Q: Which surface of the target, an amino acid-binding protein, does this nanobody cover?

The target sequence is MGLNVTLLPGRLMICRLGPEAAVPAWSHRGAVQSITRTSDELSIVCAETEVPDDTKAERGWRSFKVEGPLDLSLTGILASLAGPLADARVNIFAISTYDTDYLLVKEDMVVKAAEVLIRSGHRVSGR

The starting nanobody is QVQLVESGGGLVQPGGSLRLSCAASGFKLGLPFMTWVRQAPGKGPEWIATIFRNGNTLYADSTKGRFTISRDNAKNTLYLQMTSLKPEDTALYYCARYNENSPGSLKFDYRGPGTQVTVSS

A: It covers a helical stretch of the target from Glu107 to Ile118, where nonpolar Val110, Val111, Ala114 and Ile118 lie among charged residues. It also reaches the strand residues Leu7, Arg62 and Val124 to Gly126, and nearby loops. Numbering is sequential along each chain, with no antibody scheme. All structures and binding outcomes here are computed estimates, and none has been measured.

Q: Take that nanobody as the reference. In its CDR2, Leu58 rests against the target's Leu7, Val124 and Ser125, and the Tyr59 backbone hydrogen-bonds to target Arg62. What's the likely effect of Leu58Asp+Tyr59Phe?

A: Likely a large loss in binding, and the mutant has no reliable pose. Putting a charge into leucine's largely nonpolar surroundings is probably costly, though the two swaps can't be judged separately.

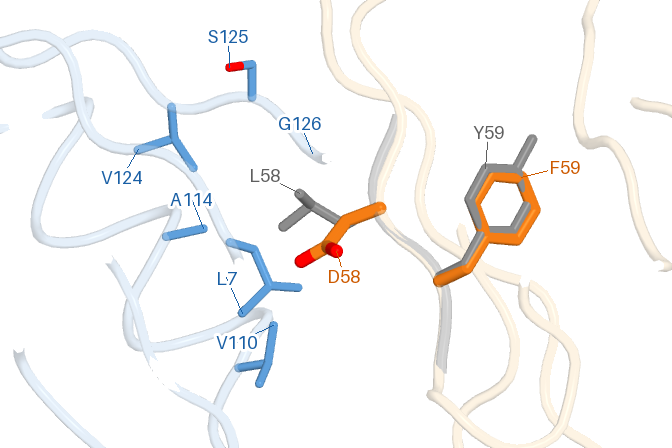
Leu58Asp+Tyr59Phe on the earlier pose, with old side chains gray, new ones orange, and target residues including Leu7, Val124 and Ser125 blue. These views use one predicted model apiece and draw its polar contacts as dashes; the text counts only contacts that most of the models share.

Q: Next to Leu58, the binder's Thr57 only grazes target Ser125 and Gly126. Does Thr57Ile+Leu58Ala improve binding?

A: No, predicted binding is far worse, and the placement is uncertain. Alanine may be too short to fill leucine's space by target Leu7, but the isoleucine could also contribute.

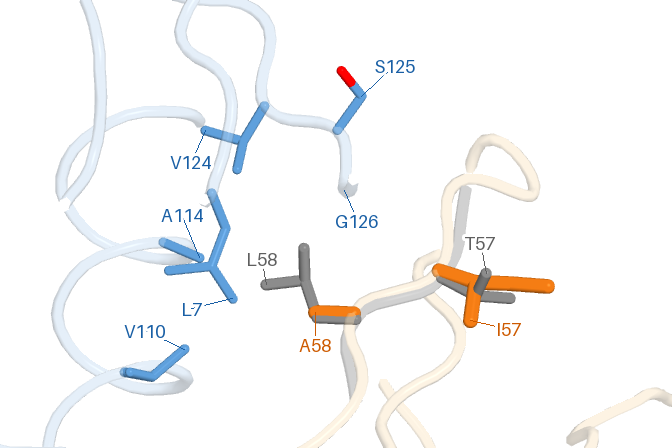
Thr57Ile+Leu58Ala on the earlier pose, near target Leu7 and Val124 to Gly126.

Q: In CDR3, Tyr98 lies against target Val111, Lys112 and Glu115, while Lys107 has no lasting contact. If we make Tyr98Gln+Lys107Trp, do we lose affinity?

A: Yes, predicted affinity falls sharply, with no clear binding arrangement. Glutamine may be a poor substitute for a broad ring covering the helix, although the tryptophan's part is unknown.

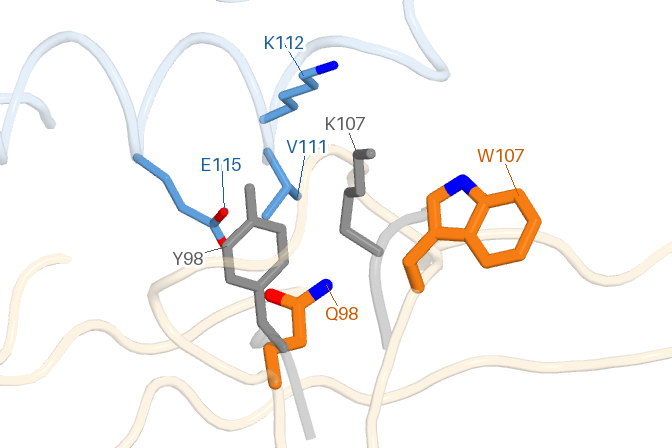
Tyr98Gln+Lys107Trp, with target Val111, Lys112 and Glu115.

Q: Leu58His+Tyr98Asn changes both the leucine on the target's strands and the tyrosine on its helix. How is the thermodynamic favourability of binding affected?

A: It is computed to drop steeply, and no dependable pose emerges. Both replacements are more polar, so either or both may weaken the nonpolar packing.

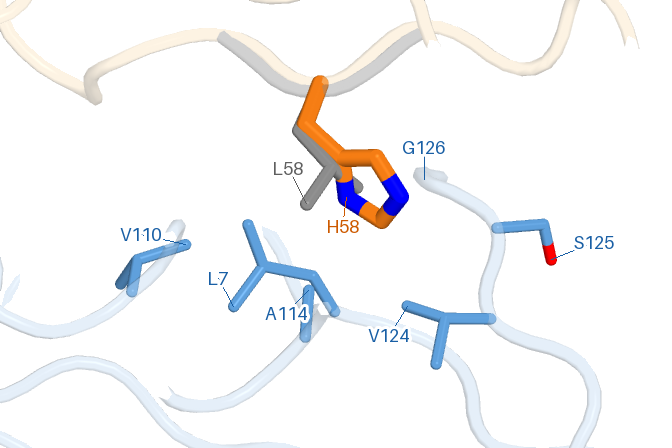
Leu58His on the earlier pose, near target Leu7, Val124 and Ser125.

Q: Phe52 in CDR2 contacts target Ala114, Ile118 and Val124. Suppose we introduce Phe52Val+Tyr98Asp, also removing the ring beside target Glu115. What happens to binding?

A: It is expected to decrease greatly, and the new contacts can't be trusted. Two aromatic surfaces go at once, and aspartate might also repel Glu115.

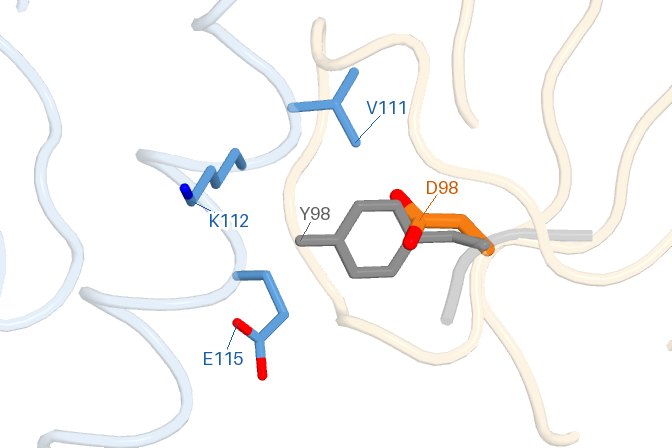
Tyr98Asp on the earlier pose, with target Val111, Lys112 and Glu115.

Q: Asn56 in CDR2 hydrogen-bonds to the backbone of target Val124, and Ser105 in CDR3 brushes target Asp108 and Met109. Tell me whether Asn56His+Ser105Met binds better or worse than the reference.

A: Far worse in the prediction, with no settled pose. Either larger side chain might crowd the interface, but the cause stays open.

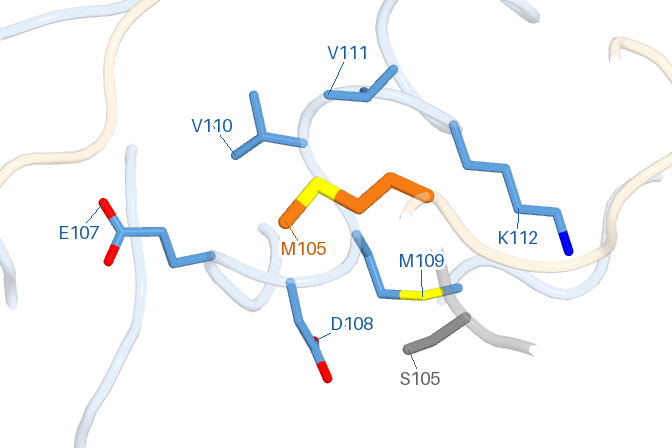
Ser105Met on the earlier pose, beside target Glu107 to Lys112.

Q: Asn101 in CDR3 makes no consistent contact with the target. What's the likely effect of Asn101Asp?

A: Likely a gain in binding, so this mutant becomes the reference. The aspartate has no consistent partner either, and the contacts don't explain the gain.

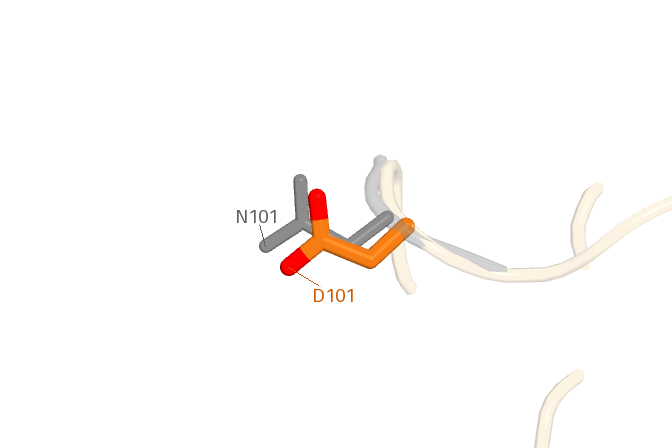
Asn101Asp, with no target residue close enough to draw.

Q: Does Phe52Tyr+Thr57Leu improve binding? It alters the ring against target Ala114, Ile118 and Val124, and the threonine skimming Ser125 and Gly126.

A: No, modelled binding is much worse, and the mutant can't be placed reliably. Tyrosine's hydroxyl may be hard to bury in that nonpolar patch, though Thr57Leu could share the blame.

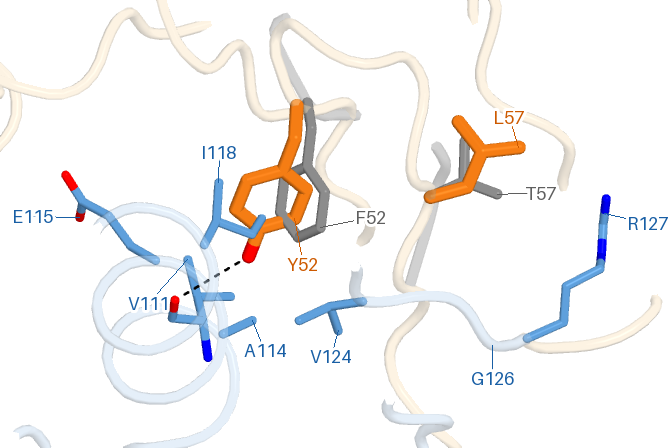
Phe52Tyr+Thr57Leu, with target residues including Ala114, Ile118, Val124 and Gly126.

Q: If we make Asn56Asp, putting a charge on the residue bonded to the target's Val124 backbone, do we lose affinity?

A: Yes, predicted affinity falls. Asp56 still bonds to that backbone, touches target Arg123 and Val124, and forms a salt bridge with Arg123. But the pose shifts. The binder's Phe52 and Asn54 gain helix contacts, while its framework Trp47 leaves target Glu107 and Val110, and its Tyr59 loses the bond to Arg62. The salt bridge seems not to repay those losses.

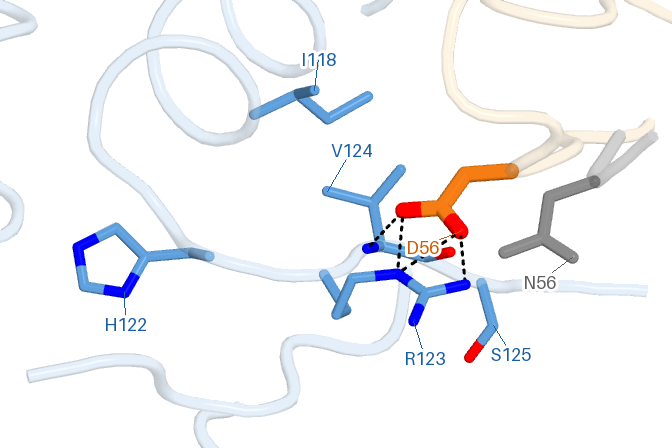
Asn56Asp, with target Ile118 and His122 to Ser125.

Q: The binder's Tyr59 holds target Arg62 through its backbone. How does Tyr59Glu affect the favourability of binding?

A: It goes far down in the prediction, leaving no trustworthy pose. Glutamate could make the same backbone bond, so that contact doesn't explain the loss. Perhaps the ring supports CDR2's shape.

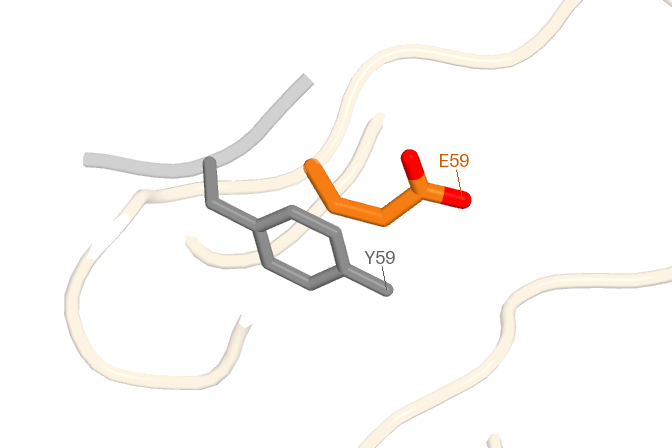
Tyr59Glu, with no target residue near enough to show.

Q: Thr50 in CDR2 sits against target Val111, and Phe52 against the patch around Ile118. What happens to binding with Thr50Trp+Phe52Leu?

A: It is predicted to decrease sharply, with no convincing fit. Tryptophan may be too bulky over Val111, and leucine may cover less than the ring does. The effects can't be separated.

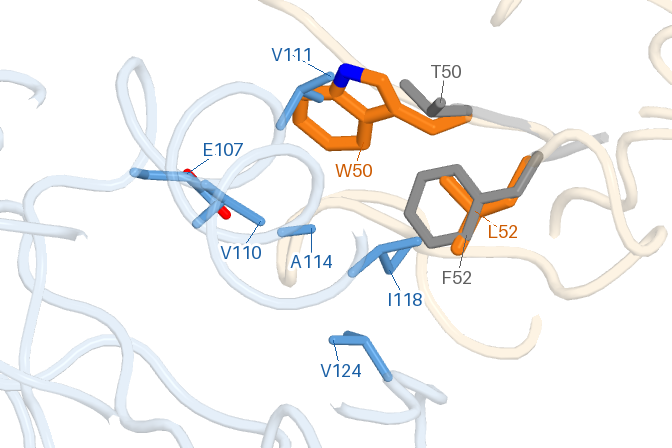
Thr50Trp+Phe52Leu on the earlier pose, near target Val111, Ala114 and Ile118.

Q: Asn56Leu removes the amide that bonds to the target's Val124 backbone. Does it leave binding better or worse than the reference?

A: Better, as modelled, and it joins Asn101Asp in the reference. Leu56 nestles against target Val124 and Ser125. The binder's Phe52 trades Val124 for Val111 and Glu115, and its Tyr59 reaches Arg127, while its Leu58 loses Ser125 and its Tyr98 loses Glu115. Nonpolar packing may be worth more here than a hydrogen bond that must compete with water.

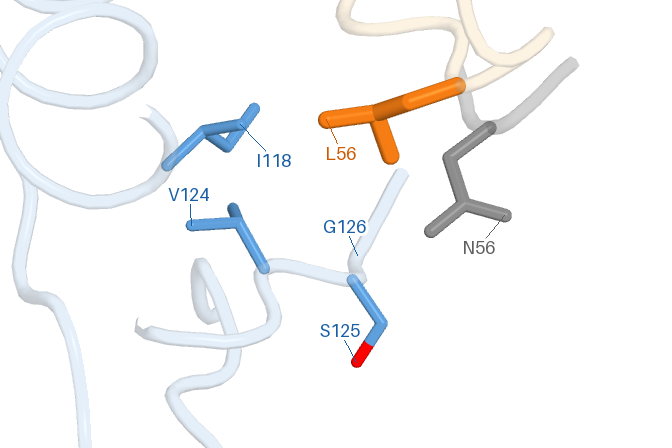
Asn56Leu, with target Ile118 and Val124 to Gly126.

Q: The binder's Leu58 now touches target Leu7 and Gly126. Glu100 in CDR3 bonds through its backbone to target Lys112 and lies near the like-charged Glu115. What's the likely effect of Leu58Phe+Glu100Leu?

A: Likely a large loss in binding, with the pose unresolved. Phenylalanine may fit poorly in leucine's space, or Leu100 may be unsuited to its charged neighbourhood. Every mutant that changes Leu58 fares badly, but each carries a second swap.

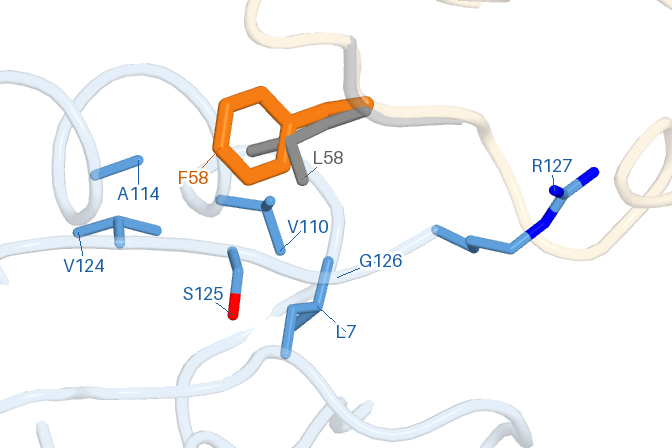
Leu58Phe on the earlier pose, near target Leu7 and Val124 to Arg127.

Q: In this reference, the binder's Ser105 touches target Asp108 and Val111 and hydrogen-bonds to their backbones. Its Glu100 still lies near target Glu115. Does Glu100Ser+Ser105Val improve binding?

A: Yes, predicted binding improves, and both swaps enter the reference. Ser100 hydrogen-bonds to target Glu115, and Val105 rests on Asp108 and Met109. The binder's Tyr98 regains Glu115 and hydrogen-bonds to it, its Leu106 reaches Asp108, and its Phe52 loses Glu115. Replacing charge repulsion with a hydrogen bond plausibly helps, as may the valine's packing, but neither swap can take sole credit.

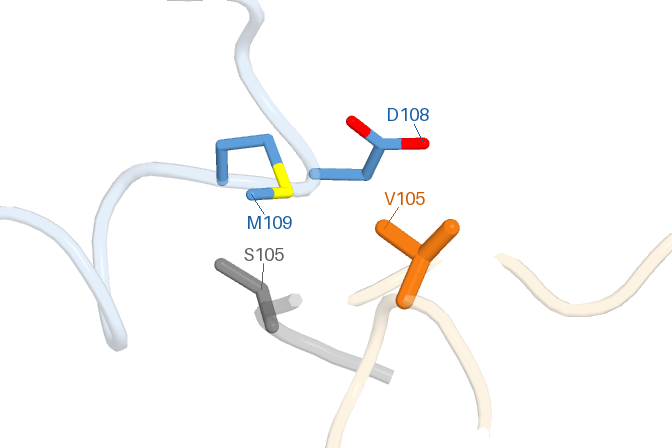
Ser105Val, with the old binder laid onto the new pose beside target Asp108 and Met109.

Q: The binder's Leu56 lies against target Val124 and Ser125. If we make Leu56Asp, do we lose affinity?

A: Yes, computed affinity falls a long way. Aspartate again forms the Arg123 salt bridge and the Val124 backbone bond, and again the pose moves. The binder's Phe52, Asn54 and Leu58 gain contacts, but its Trp47 loses Glu107 and Val110, and its Tyr59 loses Arg62. The repetition suggests that an attractive local pairing draws the binder away from more valuable contacts.

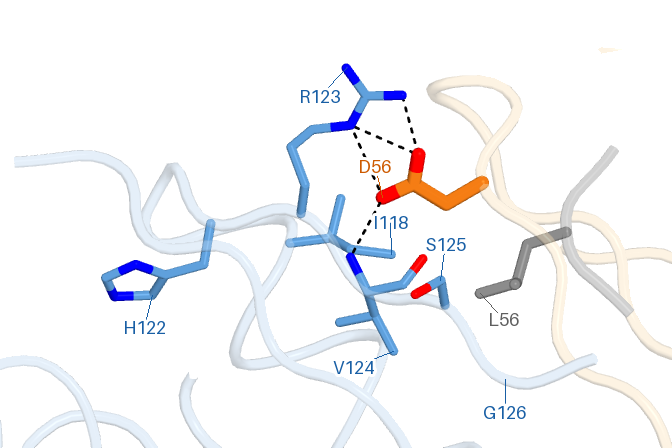
Leu56Asp, with target Ile118 and His122 to Gly126.

Q: Neither Lys28 in CDR1 nor Pro103 in CDR3 keeps contact with the target. How does Lys28Thr+Pro103Gly affect the favourability of binding?

A: It is predicted to go down. Neither new residue makes a lasting contact. The binder's Phe52 regains target Glu115, but its Tyr98 loses the hydrogen bond there and its Leu106 leaves Asp108. Glycine may loosen a loop that proline holds in shape, though Lys28Thr may matter too.

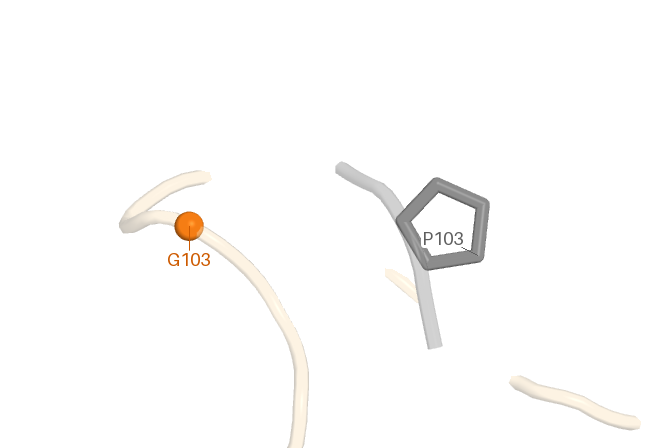
Pro103Gly, with the old binder laid onto the new pose and no target residue close enough to draw.

Q: Which design comes out best overall?

A: The one carrying Asn56Leu+Glu100Ser+Asn101Asp+Ser105Val. It is predicted to bind far better than the start, with a confidently modelled interface.

Its sequence is QVQLVESGGGLVQPGGSLRLSCAASGFKLGLPFMTWVRQAPGKGPEWIATIFRNGLTLYADSTKGRFTISRDNAKNTLYLQMTSLKPEDTALYYCARYNSDSPGVLKFDYRGPGTQVTVSS

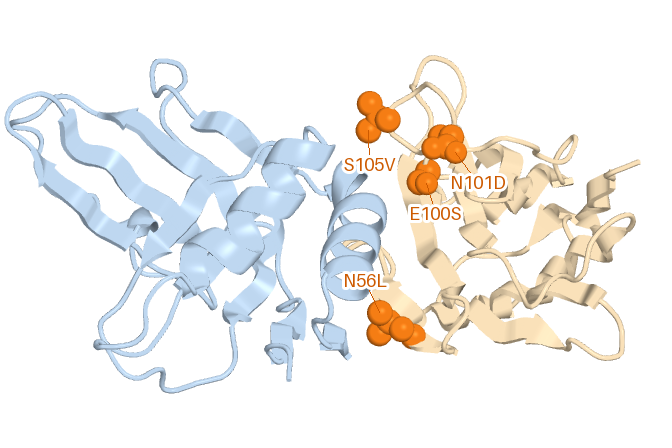
The whole final complex, with the target pale blue, the binder pale orange, and side chains that differ from the start as orange spheres.

Q: So what does this target want from a binder?

A: The predictions favor aromatic cover for the target's helix, supplied by the binder's Phe33, Trp47, Phe52 and Tyr98, with small Thr50 against target Val111. Along the strands, they favor leucines at binder positions 56 and 58. The binder's Tyr59 backbone bonds to target Arg62, and its framework Asp61 to Gly10 and Glu107. In CDR3, they favor a small hydrogen-bond donor at 100, facing target Glu115, together with valine at 105. Aspartate at 101 also helps, for reasons the contacts don't reveal.

They disfavor acidic side chains at binder positions 56 and 59, even when Asp56 gains a salt bridge. On the weaker evidence of paired swaps, they also argue against replacing Phe52, Leu58 or Tyr98, adding bulk at 50, or trading Pro103 for glycine.